Target, a bacterial RNA ligase domain-containing protein: MTETHPPIVDFQKIKSPFKRVTNERGHYVVTPEIEEGYEWVFENGVRAVDKLHGTNICVNFRDGQVIAVDNRTTRILQYPIEIPNRPSGNKSRFLLGILHAAERGWLESFDNGRIFGELIGPEINTNLHEAHHSLFVPFSYLYDRCHWKSWVSNKYPKTYDSISDWFKTLTSLFTERVFKKQVLAEGLVFCHPDGRMAKLRRDMFDWYEGPRHGD

Starting minibinder: MDPLILQILIEALYDGDDDSFEELLRYAIRHAKREGDKELAKFLETLLKDYEKYKGSDDPSDKKKFRKKFKKRLKDSDNPDMKILYKIMKKYE

This is the structural model for those sequences.
Amino acid sequence: MTETHPPIVDFQKIKSPFKRVTNERGHYVVTPEIEEGYEWVFENGVRAVDKLHGTNICVNFRDGQVIAVDNRTTRILQYPIEIPNRPSGNKSRFLLGILHAAERGWLESFDNGRIFGELIGPEINTNLHEAHHSLFVPFSYLYDRCHWKSWVSNKYPKTYDSISDWFKTLTSLFTERVFKKQVLAEGLVFCHPDGRMAKLRRDMFDWYEGPRHGD
Amino acid sequence: MDPLILQILIEALYDGDDDSFEELLRYAIRHAKREGDKELAKFLETLLKDYEKYKGSDDPSDKKKFRKKFKKRLKDSDNPDMKILYKIMKKYE
């Protein structure tokens, strides 16, 4: 009997709610014009969720056990492990991140299927969130616990200029909630209850002067 | 214990990833205690104490010495998880 591993499913590609152009300095930046088909971002009931600066992973569960871990389109971990002719290296940070999430109780409701989230930690990007160890953060945790209520309640003016000003001082809700530290947020993921998403990063704004991630 | 945890623990050991190995070892100790496997927990605690002697060493033979001790202590154990650890370590040889 051949029991196959689940196929790799990459996280959906998502765009900014604002149209982007190349500025005179060569940077691809947002403008005040709303991206066609993204007007929904500004509707009541849409959540602005903290966007973490890590790496996207998918944890695959079967009967309450992790059976595969994917980073975008790459299978990182798989059970049972096929031992290569030589060590592949550096898989421990992915497993450690998942184990720490389990210890925090963030994985208790998952029996079967795929769970997407962000892996953060000391050796992941710039460690923006100042994590002391690898930590897998399910998107469901961020959606439930790390969204700005002012956005969903329509208390904040949802104009380009107001959002731009907000991003200049925006701090990560996750980092404050979990690590008790204040750091500037990577950005936001706007999440509609029907599953539609859009992203907006601080480094997408024309006024941003720091290092920019590739698009 | 989940065999994936045991596999990655050994992988960190052979990669020379001291921080990950120690962190995984401490996790495995906590997990063994939570599951009531006192034999495994005591074995892993002993290994952690021994590992702390070697982790600061610049001498490559110290790391090799630790791995030999680890493997030797696993040999002929009746504990299912220790048998899995031994089987995994044999594949690195």
């Amino acid at each position: 009997m051949t029991e196959t591993h689940p196929p790799i499913v990459d996280f959906q590609k998502i765009k900014s709610p604002f149209k982007r152009v190349t500025n005179e300095r060569g940077h691809y930046v947002v403008t005040p014009e709303i991206e066609e088909g993204y007007e929904w971002v500004f509707e009541n009931g849409v959540r602005a969720v903290d966007k973490l600066h890590g790496t996207n992973i998918c944890v695959n569960f079967r009967d309450g056990q992790v059976i595969a871990v994917d980073n975008r389109t790459t299978r990182i971990l798989q059970y049972p492990i096929e031992i290569p002719n030589r060590p592949s290296g550096n898989k421990s940070r992915f497993l450690l991140g998942i184990l720490h999430a389990a210890e925090r109780g963030w994985l208790e409701s998952f029996d079967n299927g795929r769970i997407f989230g962000e892996l953060i930690g000391p050796e992941i990007n710039t460690n923006l969130h100042e994590a002391h160890h690898s930590l897998f953060v399910p998107f469901s945790y961020l959606y439930d616990r790390c969204h700005w209520k002012s956005w969903v309640s329509n208390k904040y003016p949802k104009t380009y200029d107001s959002i731009s000003d907000w991003f200049k001082t925006l701090t990560s809700l996750f980092t404050e909630r979990v690590f008790k530290k204040q750091v500037l947020a990577e950005g936001l993921v706007f999440c509609h209850p029907d599953g539609r998403m859009a992203k907006l990063r601080r480094d997408m704004f024309d006024w941003y002067e720091g290092p920019r991630h590739g698009d | 214990m989940d065999p994936l945890i045991l596999q990655i623990l050994i992988e960190a050991l052979y990669d020379g990833d001291d921080d990950s190995f120690e962190e995984l070892l401490r996790y495995a100790i906590r997990h063994a205690k939570r599951e009531g496997d006192k034999e495994l927990a005591k074995f892993l605690e002993t290994l952690l104490k021994d590992y702390e002697k070697y982790k600061g060493s610049d001498d490559p033979s110290d790391k090799k010495k630790f791995r030999k001790k680890f493997k030797k202590r696993l040999k002929d154990s009746d504990n299912p998880d220790m048998k899995i650890l031994y089987k995994i370590m044999k594949k690195y040889e």

Every structure and binding outcome described here was predicted by computation, and none was measured.

## Mutant 1: K91M

K91M lowered computed binding relative to the starting design. Binder K91, in helix 5, had rested against target I83. Methionine could in principle suit that hydrophobic neighbour, but the mutant could not be placed reliably on the target, leaving the loss unexplained. The starting design remained the current lead.

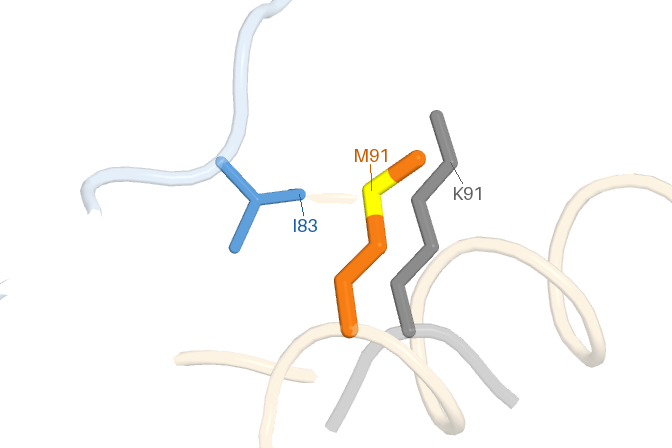
Binder mutation K91M beside target I83, with the old side chain in gray, the new one in orange and the target in blue. The close-ups each come from a single predicted structure, whose polar contacts are dashed; the description keeps to bonds found in a majority of the models.

## Mutant 2: Y92V

The Y92V mutant was expected to be a weaker binder and was dropped. Binder Y92, in helix 5, had made no consistent target contact, yet replacing its ring with a small branched side chain left the binding mode uncertain. The contacts did not explain this.

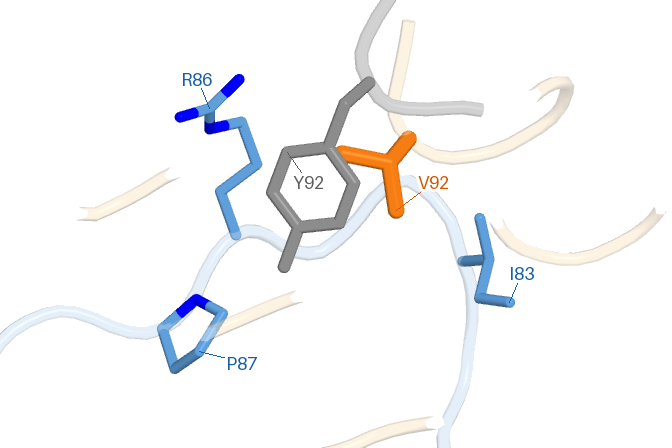
Binder mutation Y92V, shown with target I83, R86 and P87.

## Mutant 3: D15H and R34Y

Computed binding went down with D15H and R34Y, and neither was kept. Binder D15 in helix 1 had grazed target P87 and G89, while binder R34 in helix 2 had just reached target E103. With both charged residues replaced by rings, no dependable complex was predicted. Either mutation could have been responsible.

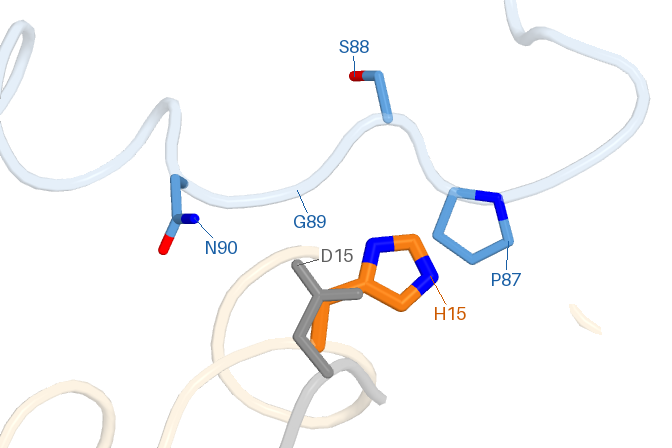
Binder mutation D15H, overlaid on the earlier design's pose, near target P87, S88, G89 and N90.

## Mutant 4: Y27M

Y27M reduced computed binding and was set aside. Binder Y27, in helix 2, had lain against target L99 and E103, whereas the mutant had no well-defined placement. A broad, rigid ring may cover this part of the target's helical surface better than a flexible methionine.

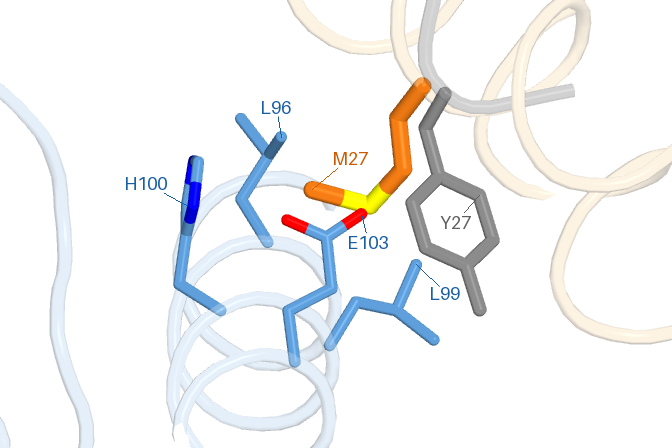
Binder mutation Y27M, shown with target L96, L99, H100 and E103.

## Mutant 5: L4K

With L4K, the design was expected to be a weaker binder, so the current lead stood. Binder L4, in helix 1, had nestled against target I81 and L95. The lysine mutant lacked a reliable binding mode, plausibly because burying a charge between hydrophobic side chains is costly.

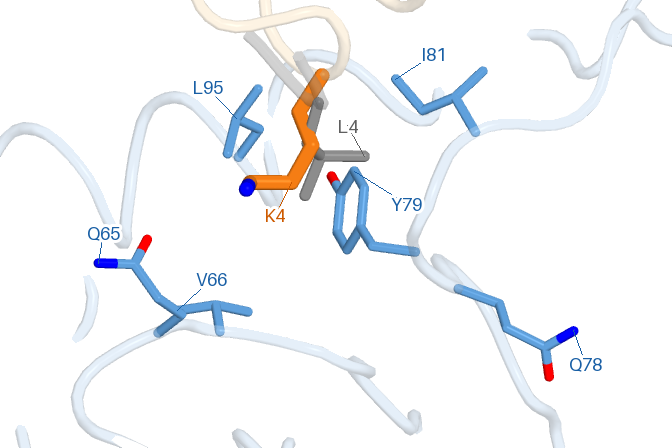
Binder mutation L4K among target V66, Y79, I81 and L95.

## Mutant 6: I5V and I8M

Together, I5V and I8M raised computed binding sharply. In binder helix 1, the smaller V5 preserved the contact with target L99, while binder M8 retained target L77, S92 and L95 but gave up I81. Elsewhere, binder D2 and Q7 gained hydrogen bonds to the backbone of target V66 and Q78, respectively. Binder Q7 also settled against target Y79, and binder L4 lost target I81.

A shorter side chain and a more flexible one may have let the helix sit better along the target's strands, although their effects were not separated. This mutant became the current lead.

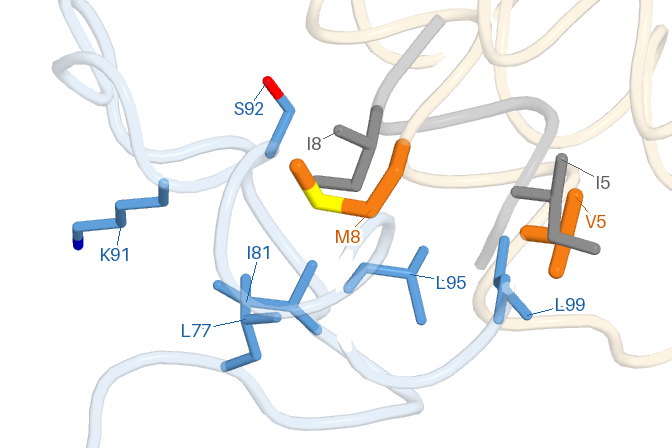
Binder mutations I5V and I8M, shown with target L77, I81, S92, L95 and L99.

## Mutant 7: E11K and E23A

The mutant carrying E11K and E23A was expected to be a much weaker binder than the current lead and was discarded. Binder E11 in helix 1 had only brushed target I81 and S88. Binder E23 in helix 2 had leaned on target L96 and hydrogen-bonded to target H100. Reversing one charge and removing the other left no trustworthy placement, and this pairing alone could not apportion the loss.

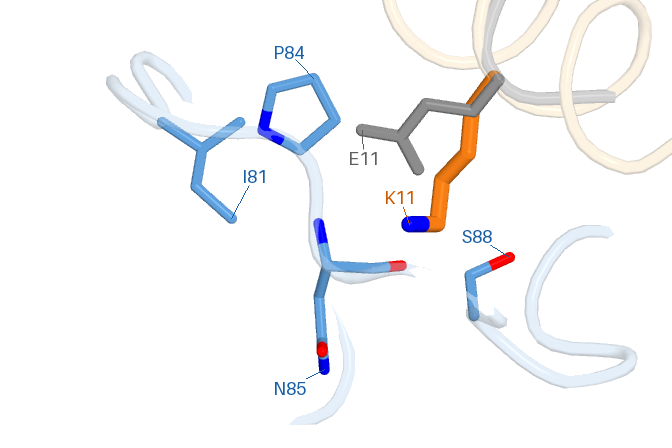
Binder mutation E11K, overlaid on the earlier design's pose, near target I81, P84, N85 and S88.

## Mutant 8: R30P and Y92W

R30P with Y92W left computed binding about level. Proline, which tends to disrupt helices, removed the salt bridge from binder R30 in helix 2 to target E103. Binder Y92 had met only target P84, but the larger tryptophan spread along the target loop from I83 to P87 and hydrogen-bonded to the P84 backbone.

The binder also moved: its D2 switched from target V66 to Y79, and its P3 and L4 turned to target I81. Gains at the loop may have offset the lost salt bridge. Neither mutation was carried forward.

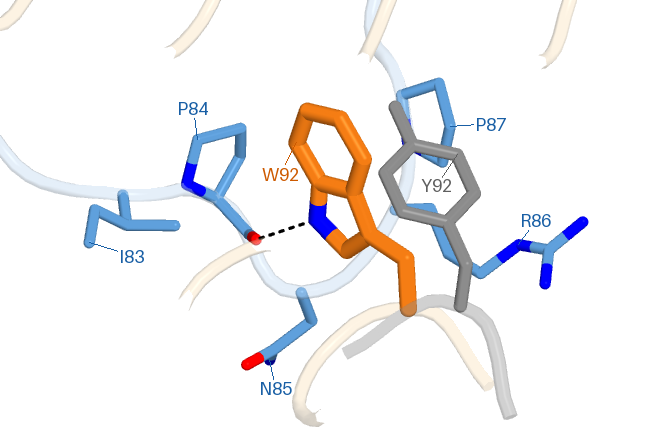
Binder mutation Y92W beside target I83 to P87, with the old binder overlaid on the new pose.

## Mutant 9: S20H

Computed binding fell steeply with S20H, and the current lead was retained. Binder S20, in helix 2, had hydrogen-bonded to target S92, while the mutant could not be positioned with confidence. In this version of the binder, the bulkier histidine may not have fitted without disturbing neighbouring contacts.

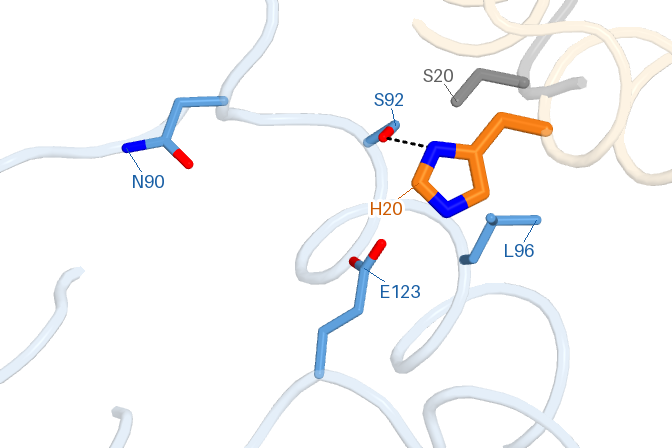
Binder mutation S20H, shown with target N90, S92, L96 and E123.

## Mutant 10: Y14E and Y92V

The Y14E and Y92V mutant was expected to bind about as well as the current lead and was not adopted. Binder position 14, in helix 1, had no persistent target contact before or after. Binder V92 lost the tyrosine's contact with target P84, and the hydrogen bond from binder E23 to target H100 also disappeared, suggesting that neither was essential here. Y92V alone had lowered computed binding in the starting design, so its effect apparently depended on the surrounding sequence.

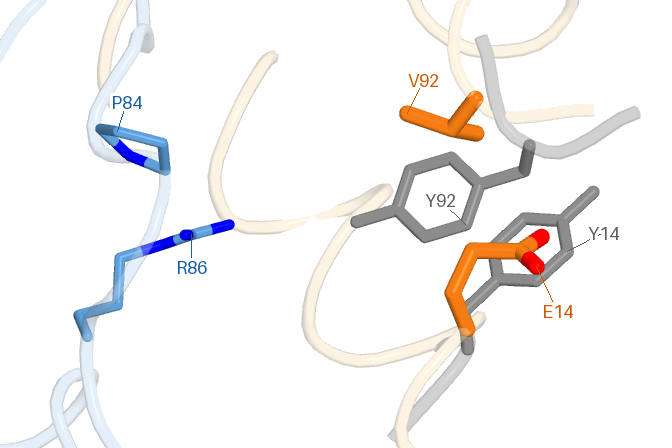
Binder mutations Y92V and Y14E, shown with target P84 and R86.

## Mutant 11: E23A

On its own, E23A caused a large drop in computed binding and was rejected. Unlike the glutamate, binder A23 scarcely reached target L96 and could not hydrogen-bond to target H100. The binder shifted, its D2 and L4 leaving target V66 for Y79 and I81, respectively.

Because mutant 10 had lost the H100 bond without evident cost, reduced coverage of target L96 or the accompanying movement seemed the likelier cause. E23A could also have accounted for the result of mutant 7, leaving the effect of E11K unknown.

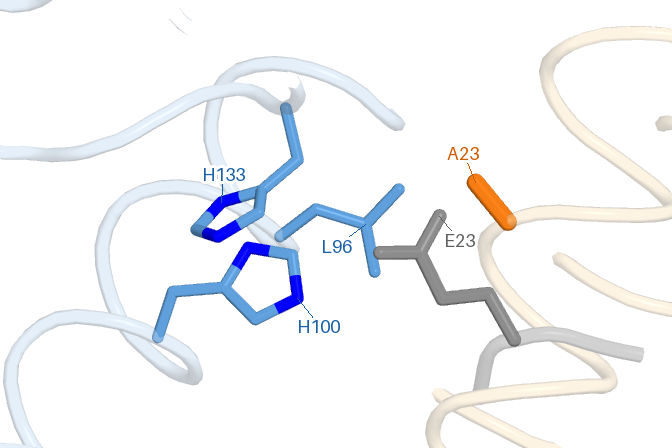
Binder mutation E23A, shown with target L96, H100 and H133.

## Mutant 12: S20H and I84H

Combining S20H with I84H gave what was expected to be a far weaker binder, and the pair was not kept. Binder H20 maintained the hydrogen bond to target S92 and pressed against target S92 and R93. In helix 5, binder H84 lost the isoleucine's marginal contact with target Y79.

The binder was displaced, and its D2 and Q7 lost their hydrogen bonds to the backbone of target V66 and Q78. Those losses may have outweighed the gains, which included contacts with target I81 and I83.

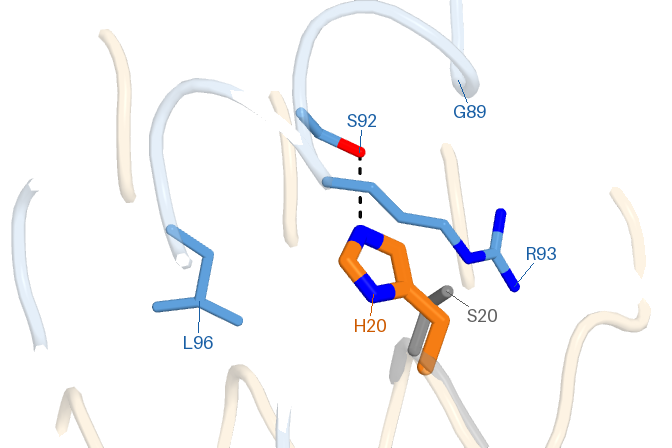
Binder mutation S20H near target G89, S92, R93 and L96, with the old binder overlaid on the new pose.

## Mutant 13: L24F

Computed binding went up greatly with L24F. Binder L24, in helix 2, had contacted only target L96, whereas phenylalanine spanned target S92, L95, L96 and L99. The larger ring probably filled this mostly hydrophobic helical surface more completely.

Binder M8 also reached target I81, and target R86 gained a contact with binder E11 and a salt bridge with binder D15. Hydrogen bonds from binder Q7 and E23 to target Q78 and H100 were lost. The mutant became the current lead.

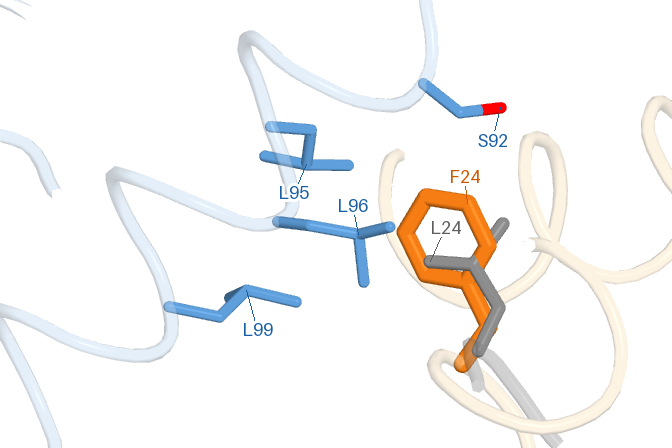
Binder mutation L24F, shown with target S92, L95, L96 and L99.

## Mutant 14: P3L and M8W

P3L and M8W together sent computed binding far down, leaving the current lead in place. In helix 1, binder P3 had sat against target Q65 and Y79, and binder M8 had been enclosed by target L77, I81, K91, S92 and L95. No reliable complex emerged for the mutant. Tryptophan may have been too bulky for that enclosed site, although M8W was not tested alone.

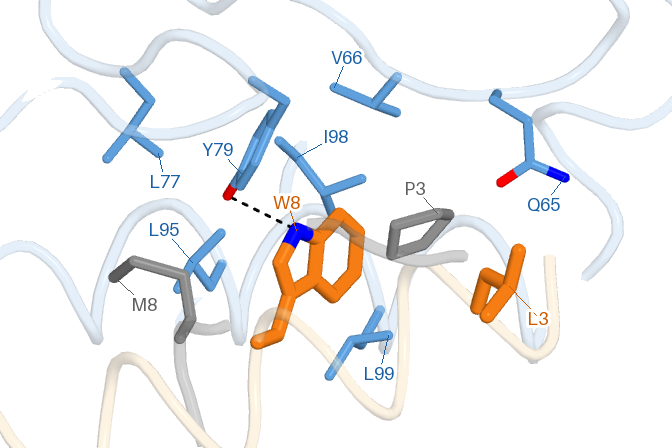
Binder mutations M8W and P3L, shown with target Q65, L77, Y79, L95 and L99.

## Mutant 15: P3L and S20H

With P3L and S20H, the design was expected to be a stronger binder. Binder L3 kept the contact with target Y79 and formed a backbone hydrogen bond to target Q65. Binder S20 had by now only skimmed target N90 and S92, but histidine lay against target S92 and L96 and hydrogen-bonded to target E123. Binder V5 gained target L95, while binder M8 and E11 lost target K91 and R86, respectively.

S20H had been unfavorable in mutants 9 and 12, so binder F24, L3 or both may have allowed a placement that suited histidine. Neither new mutation could be credited alone, and both were carried forward.

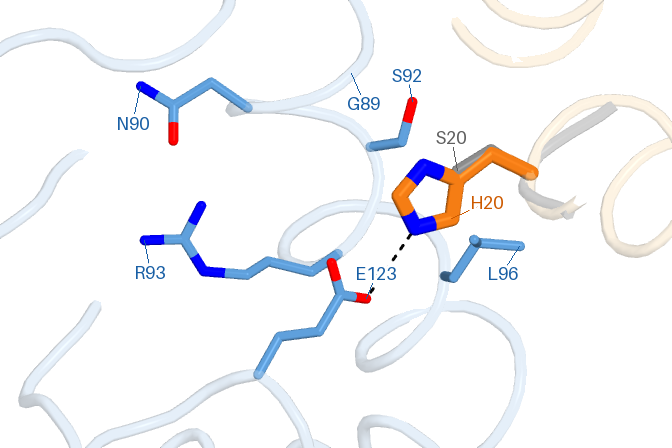
Binder mutation S20H, shown with target N90, S92, R93, L96 and E123.

## The resulting design

The best design overall was mutant 15: MDLLVLQMLIEALYDGDDDHFEEFLRYAIRHAKREGDKELAKFLETLLKDYEKYKGSDDPSDKKKFRKKFKKRLKDSDNPDMKILYKIMKKYE

It carried P3L, I5V, I8M, S20H and L24F. Its interface was predicted with confidence, and it was expected to be a far stronger binder than the starting design.

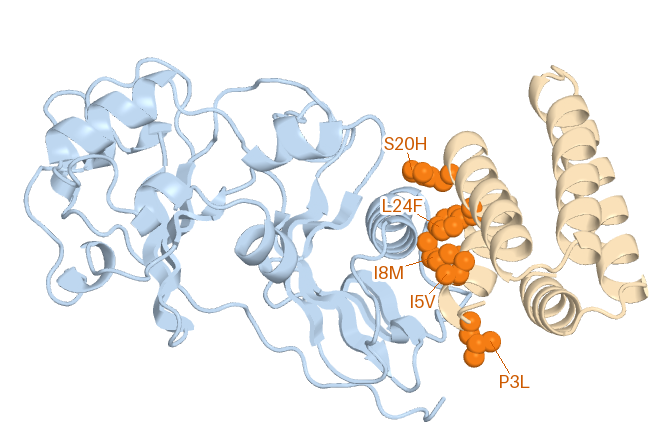
The whole final complex, with the target in pale blue, the binder in pale orange and the side chains that differ from the start as orange spheres.

## What the predictions favored

The predictions favored hydrophobic coverage of target L95, L96 and L99 and the nearby L77, Y79 and I81. Binder helix 1 supplied nonaromatic side chains at L3, L4, V5 and M8, and helix 2 supplied aromatic rings at F24 and Y27. L24F was the only gain traced to a single mutation.

Around this core, they favored longer side chains at binder E23, over target L96, and binder K91, beside target I83. Polar contacts lined the edges: binder D2 with the target V66 backbone, binder Q7 with the target I81 backbone, and binder R30 and R34 with target E103. Binder H20, reaching target E123, was favored only alongside L3 and F24.

The predictions argued against lysine at binder position 4, alanine at 23, and methionine at 27 or 91. Tryptophan at position 8 also looked best avoided, though that evidence came from a double mutant.